User: Which surface of the target does this 94-residue minibinder cover?

The target, a bacterial PilZ domain-containing protein: MAYTGPERRRYPRIDGRFVVSYRLLDDENNVDVTQTKNLSIGGLLFTTNRPFEVGSNIALEIRLPYDRSPIMLICKVVDSREITKNLIYDTRVKFIATDKRHIKTLSQTVDFYLKKGDTK

The starting binder: DERELFFEIADFAQEQLEKFEKGLTADELLEDIKKFAKERGEDVNDRELIKKILEILILFYYSSDNKNERFLEILKPVFEAFGFDSEEYFRVNQ

Computed backbone of the complex, before any changes:
Amino acid sequence: MAYTGPERRRYPRIDGRFVVSYRLLDDENNVDVTQTKNLSIGGLLFTTNRPFEVGSNIALEIRLPYDRSPIMLICKVVDSREITKNLIYDTRVKFIATDKRHIKTLSQTVDFYLKKGDTK
Amino acid sequence: DERELFFEIADFAQEQLEKFEKGLTADELLEDIKKFAKERGEDVNDRELIKKILEILILFYYSSDNKNERFLEILKPVFEAFGFDSEEYFRVNQ
């Protein structure tokens, strides 16, 4: 597989509040739900109520507007920044080892939002 | 299924923030929470369910780009109506 360049913003990002469930990959019992702030085919930014250590692996399910079934993504934390002291964090992840069909669905969603410019 | 309920709570929270932008009141939010629980066969006095709903509402408020502090103003009486201490959840006291 060719180099993707995951450490830099190589993919357009859309602003969107998509519902996700998430857990640390090694912590089956601590599943929670939140929403994204933005999304690309390579990663997403979502709001968490605690920080996550850079390099942590997250099992994440995202529900996209057209598809009723959530898409499972395995992610790696690249940043977790405190927004409201001890309460709210912006956590950014990149997708690792994702099914090709899921990437296509993500790409279609990103393209739809880019072409529309806004959705209400 | 607990995961499915969490997705439904998240959908509900997004809807309430949209309604807030259009003039949602504290009384309306309170009734919407009660209706949400009742429609799912849940006890509207289920402390853990109500707490989760309120927690997600706060989380989604803080994740929005244009935070309107009036949403916190309608959340406080809703917390109190369900018997929760809003100070414990807002962390506004530093």
């Amino acid at each position: 597989m060719a180099y993707t360049g995951p450490e830099r913003r190589r993919y357009p990002r859309i602003d969107g509040r998509f519902v996700v469930s998430y857990r640390l990959l090694d912590d089956e019992n601590n599943v929670d739900v939140t929403q994204t702030k933005n999304l690309s085919i390579g990663g997403l930014l979502f709001t968490t109520n605690r920080p996550f250590e850079v390099g942590s692996n997250i099992a994440l399910e995202i529900r996209l507007p057209y598809d009723r079934s959530p898409i499972m993504l395995i992610c790696k934390v690249v940043d977790s920044r405190e927004i409201t002291k001890n309460l709210i964090y912006d956590t950014r992840v990149k997708f690792i080892a994702t099914d090709k069909r899921h990437i296509k669905t993500l790409s279609q969603t990103v393209d739809f939002y880019l072409k529309k410019g806004d959705t209400k | 299924d607990e995961r499915e309920l969490f997705f439904e709570i998240a959908d509900f929270a997004q809807e309430q923030l949209e309604k807030f932008e259009k003039g949602l009141t504290a009384d309306e939010l309170l009734e919407d929470i009660k209706k949400f629980a009742k429609e799912r066969g849940e006890d509207v006095n289920d402390r853990e369910l109500i707490k989760k709903i309120l927690e997600i509402l706060i989380l989604f408020y803080y994740s929005s780009d244009n935070k309107n502090e009036r949403f916190l103003e309608i959340l406080k009486p809703v917390f109190e109506a369900f018997g929760f201490d809003s100070e414990e959840y807002f962390r506004v006291n530093q």

Model: Mostly a face of beta strands and neighbouring loops. The binder's first helix lies over target V19, V33 and R63, while its third crosses target D32 to Q35, T47 and I88. All structures and binding outcomes here come from computation, and none is measured.

User: The starting binder is our first parent sequence. Its F60, in the third helix, rests on target T34 and Q35. Assuming the F60→E variant were built, would it be predicted to beat the parent?

Model: Probably not; it would fall far short, with no reliable placement on the target. Glutamate likely leaves a poorly paired charge where a broad ring covered the strand.

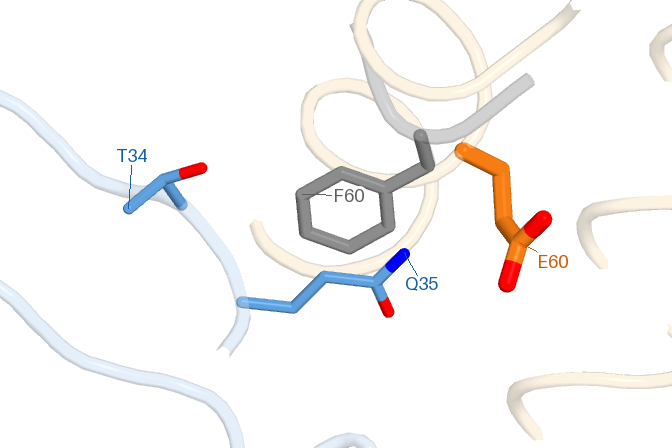
F60→E near target T34 and Q35, with the old side chain gray, the new one orange and target residues blue. The close-ups each come from a single predicted structure, whose polar contacts are dashed; the discussion ignores those that don't recur across predictions.

User: Binder K52, on the same helix, forms a salt bridge with target D32. Does K52→H make the modelled binder stickier?

Model: No, it is predicted to be less sticky. Histidine hydrogen-bonds to D32, but being shorter and mostly neutral, it probably replaces lysine's charge attraction only in part.

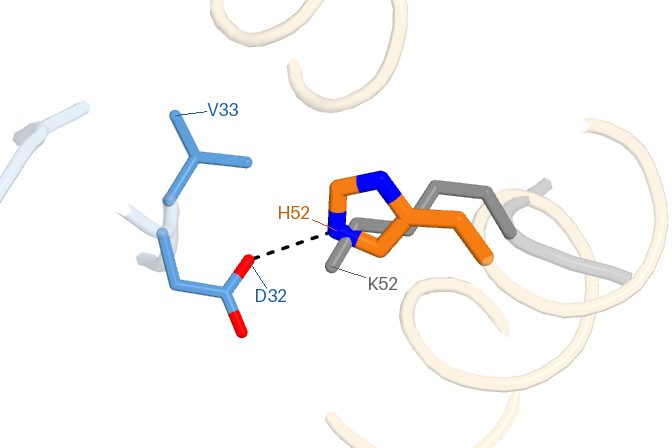
K52→H near target D32 and V33.

User: Binder L59, also in the third helix, touches target T47 and N49. I'm curious whether L59→Y leaves the target bound more firmly in the predictions.

Model: No, much less firmly, and the computed arrangement becomes uncertain. A long, rigid ring may not fit where leucine does.

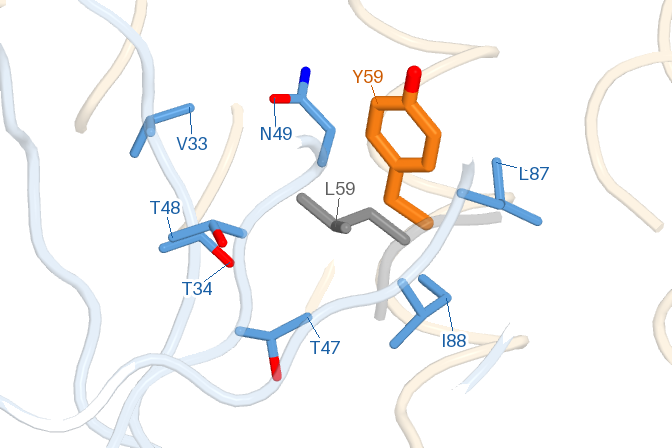
L59→Y near target T34, T47, T48 and N49.

User: This step combines E55→S, F60→V and F90→L. Binder E55 has no lasting target contact, F60 covers target T34 and Q35, and loop residue F90 grazes target L87. Is predicted binding enhanced?

Model: No, diminished, and no dependable complex emerges. Valine would cover less of the strand than phenylalanine, but the mutations' effects cannot be separated.

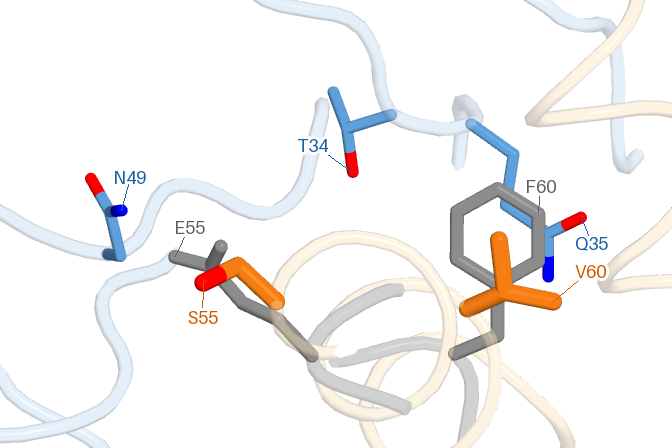
F60→V and E55→S near target T34, Q35 and N49.

User: Take E55→Q, L59→F and F60→I, changing that free glutamate, the leucine against target T47 and N49, and the ring over target T34 and Q35. Is this variant predicted to bind worse than the parent sequence?

Model: Yes, far worse, with its position unresolved. Adding a ring at 59 and removing one at 60 could each spoil the fit.

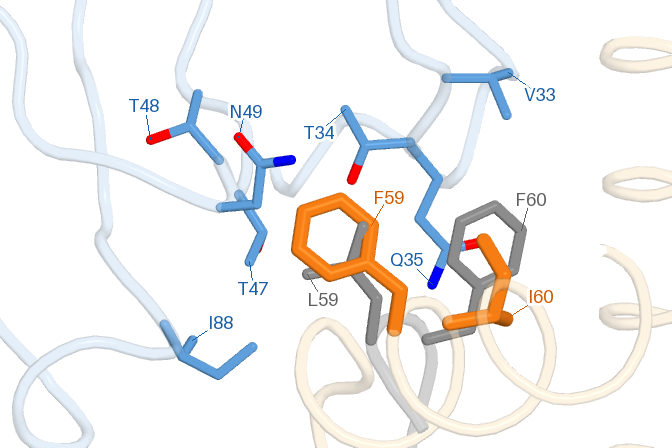
L59→F and F60→I near target T34, Q35, T47 and N49.

User: Binder A10, in the first helix, meets target V19 and V33, and binder Y62, in the third, meets target L87 and I88. Would A10→K and Y62→F, with F60→I over target T34 and Q35, be expected to beat the parent?

Model: Probably not; the variant would fall well short and has no trustworthy binding geometry. Lysine could crowd the valines, though losing F60 or the tyrosine hydroxyl may also matter.

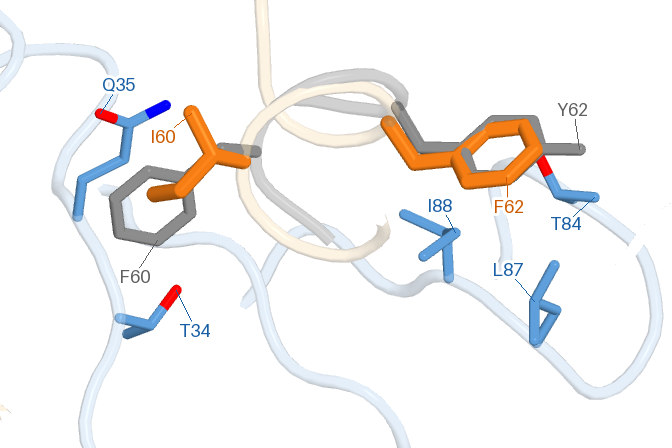
Y62→F and F60→I, laid onto the earlier design's pose, near target T34, Q35, L87 and I88.

User: Does F60→L alone, again over target T34 and Q35, make the modelled binder stickier?

Model: No, much less sticky by prediction, and without a settled placement. Leucine is also hydrophobic, so the ring's size and flat shape seem to matter.

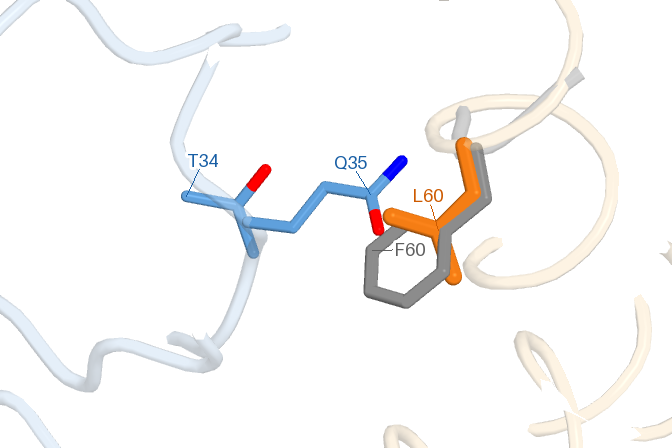
F60→L, laid onto the earlier design's pose, near target T34 and Q35.

User: Binder F6, in the first helix, lies against target V31, D32 and V33. Does F6→L leave the target more firmly bound in the model?

Model: Yes, much more firmly. Leucine touches the same residues, and binder L59 now reaches target T48. The smaller side chain may let the helices seat better, though the contacts hardly explain so large a gain. F6→L joins the parent sequence.

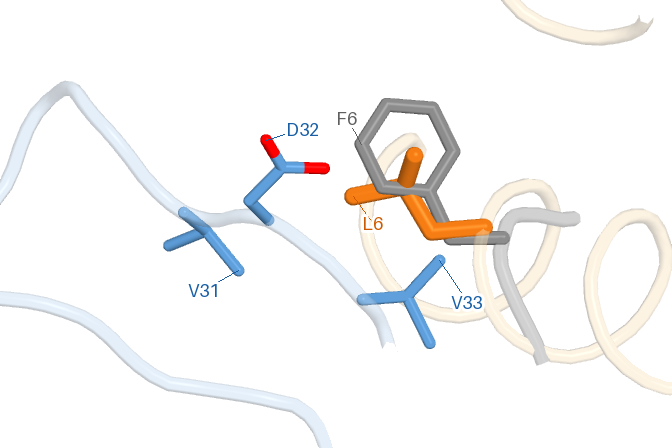
F6→L near target V31, D32 and V33.

User: Binder S63, in the third helix, hydrogen-bonds to target Q35 and, through its own backbone, to target R17. It also touches target T47. Is predicted binding enhanced by S63→P?

Model: No, diminished. Proline only brushes target K37. Binder L59 shifts from target T34 toward N49, binder R3 stops nestling against target E61, and binder D65 loses its salt bridge to target R17. Proline lacks serine's hydroxyl and can distort a helix, which may explain the rearrangement.

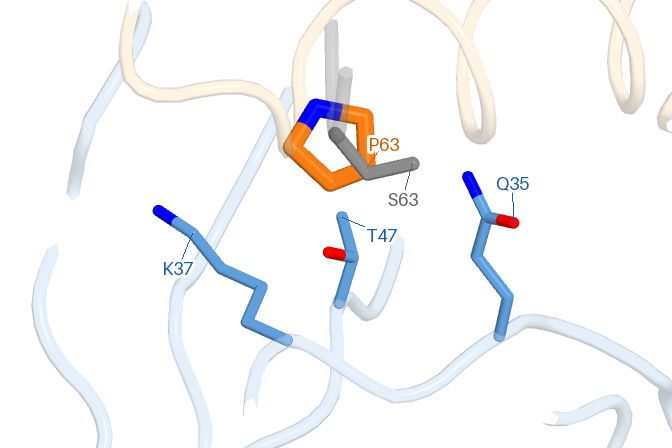
S63→P near target Q35, K37 and T47.

User: Consider I56→E, S63→Y and D65→Q. Binder I56, in the third helix, touches target V33, S63 bonds to target R17 and Q35, and loop residue D65 pairs with target R17. Is the variant predicted to be worse?

Model: Yes, far worse, and its docking is uncertain. A charge against valine and bulk in serine's place are both plausible causes, but neither is isolated here.

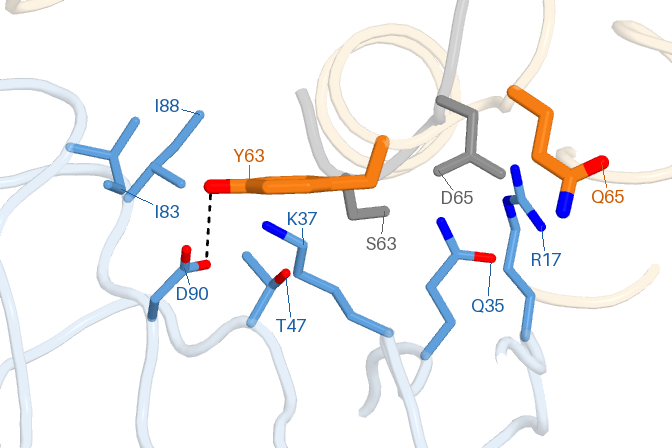
S63→Y and D65→Q near target R17, Q35, K37 and T47.

User: Binder L6 covers target V31 to V33, I56 meets target V33, and F60 covers target T34 and Q35. Would a variant with L6→M, I56→K and F60→L be expected to beat the parent sequence?

Model: Probably not; it would trail badly, with no convincing bound arrangement. F60→L is already costly alone, so this says little about the other mutations.

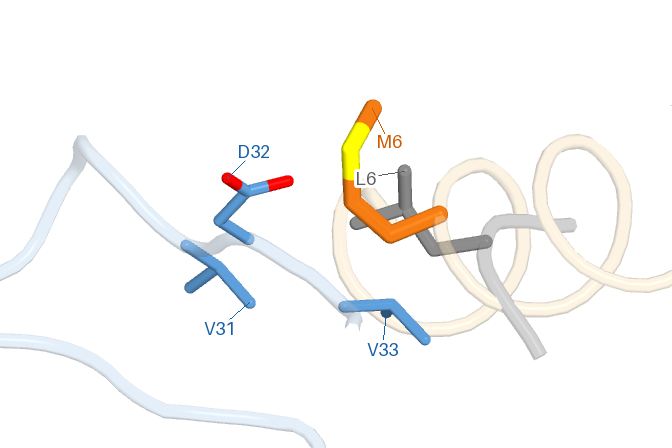
L6→M near target V31, D32 and V33.

User: Does D65→K, reversing the binder charge that pairs with target R17, make the modelled binder stickier?

Model: Yes, it is predicted to be stickier. The salt bridge goes, and lysine lies against target R17 and K120. Both are positive, so charge pairing does not explain the gain; perhaps a longer side chain suits this loop. D65→K is carried forward.

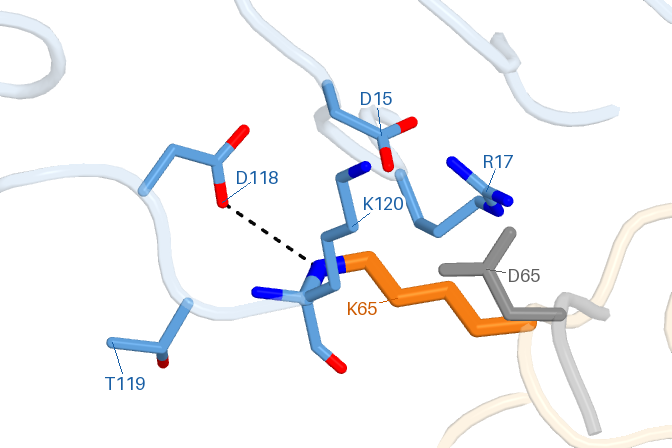
D65→K near target D15, R17 and K120.

User: Binder F60 still covers target T34 and Q35, and its backbone now hydrogen-bonds to Q35. I'm curious whether F60→Y gives firmer computed binding.

Model: No, much weaker. Tyrosine covers the same residues, but the backbone bond disappears, as do binder Q14's hydrogen bonds to target Q35 and the R17 backbone. Binder L59 picks up target N49. The added hydroxyl seems to disturb a closely fitted polar network.

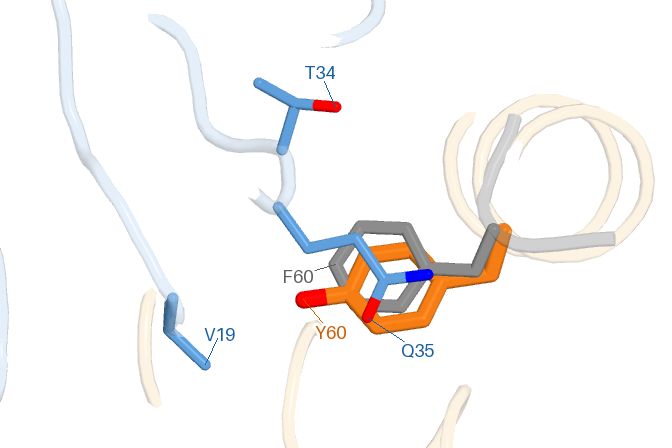
F60→Y near target V19, T34 and Q35.

User: Binder S63 bonds to target R17 and Q35 and touches target T47. Is predicted binding enhanced by S63→Y alone?

Model: No, greatly diminished. Tyrosine leans on target R17, K37 and T47 but loses serine's hydrogen bonds. Binder Q14 loses its bond to the R17 backbone, F60 its bond to Q35, and L59 its contact with target T48. Binder F7 gains target V20 and E61, evidently without compensating. The ring probably pushes the helix out of position.

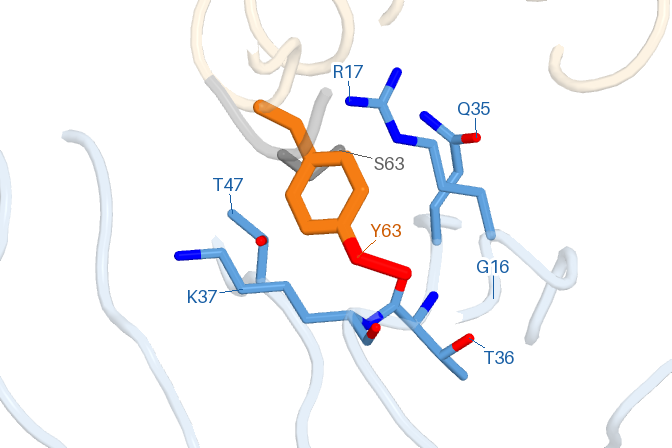
S63→Y near target R17, Q35, K37 and T47.

User: Binder F7, in the first helix, spans target V19, S21, R63 and P70. Is F7→M predicted to bind worse than the parent sequence?

Model: No, it is about equivalent. Methionine keeps only V19 and R63, suggesting that covering those is enough. The parent retains F7.

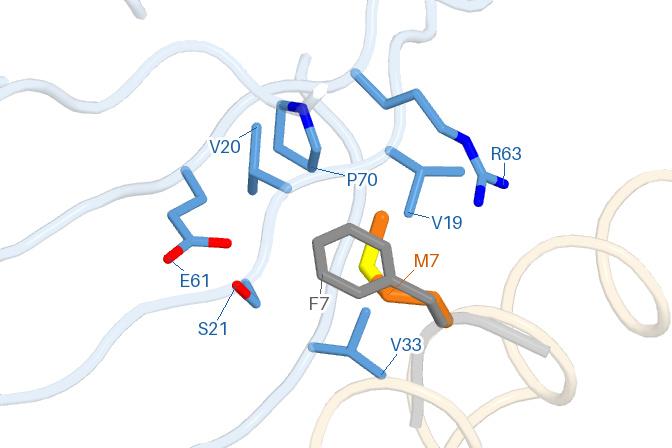
F7→M near target V19, S21, R63 and P70.

User: Binder K65 lies against target R17 and K120. Assuming the K65→Q variant were built, would it be expected to beat the parent?

Model: Probably not; they'd be about even. Glutamine just skims R17, and binder F7 loses target P70. Positive charge thus seems unnecessary at 65, and the earlier gain may come from removing aspartate. K65 stays.

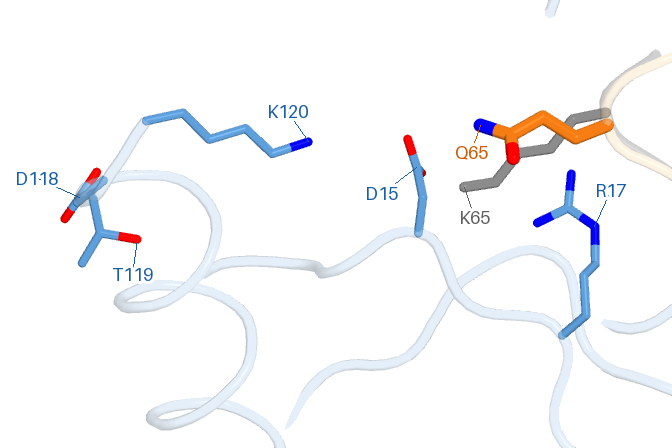
K65→Q near target R17 and K120.

User: This step makes E55→R, Y62→H and R91→K. Binder Y62 touches target I88, while E55 and loop residue R91 have no stable target contacts. Does it make the modelled binder stickier?

Model: Yes, it is predicted to be stickier. R55 forms a salt bridge with target D32, which binder K52 gives up, and both hydrogen-bonds to and rests against target N49. H62 keeps I88, and K91 stays unengaged. The new arginine contacts offer a plausible explanation, but no variant isolates them. All these mutations are kept.

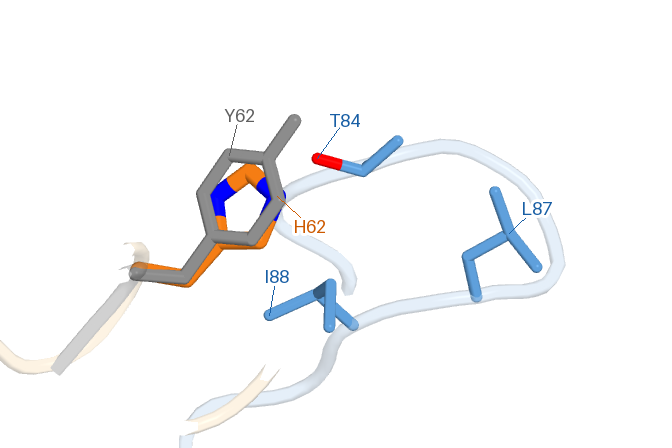
Y62→H near target T84, L87 and I88.

User: Which design comes out best overall?

Model: The one carrying F6→L, E55→R, Y62→H, D65→K and R91→K. It is predicted to bind far better than the start, with a confidently modelled interface.

Its sequence: DERELLFEIADFAQEQLEKFEKGLTADELLEDIKKFAKERGEDVNDRELIKKILRILILFYHSSKNKNERFLEILKPVFEAFGFDSEEYFKVNQ

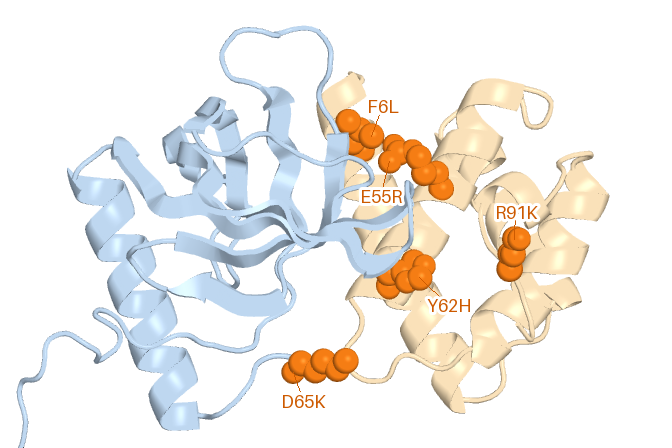
The whole final complex, with the target pale blue, the binder pale orange and side chains that differ from the start as orange spheres.

User: So what does this target want from a binder?

Model: The predictions favor a close fit along target V31 to Q35. That means leucine over phenylalanine at binder 6, leucine over tyrosine at 59, and phenylalanine at 60, where every substitution tried is costly. Small, polar serine at 63 appears to work with binder Q14 and the F60 backbone to hold target Q35 and R17, so proline and bulky rings are best avoided there.

Near target V19 and V33, the favored design keeps small A10 and hydrophobic I56, although charged replacements appear only alongside other mutations. Binder 7 accepts phenylalanine or methionine.

Around this core, the predictions favor a positive side chain reaching target D32, from binder 52 or 55. Binder R3 and D11 pair with target E61 and R63, but are never varied. At binder 65, lysine or glutamine looks preferable to aspartate, so a salt bridge is not automatically worth keeping.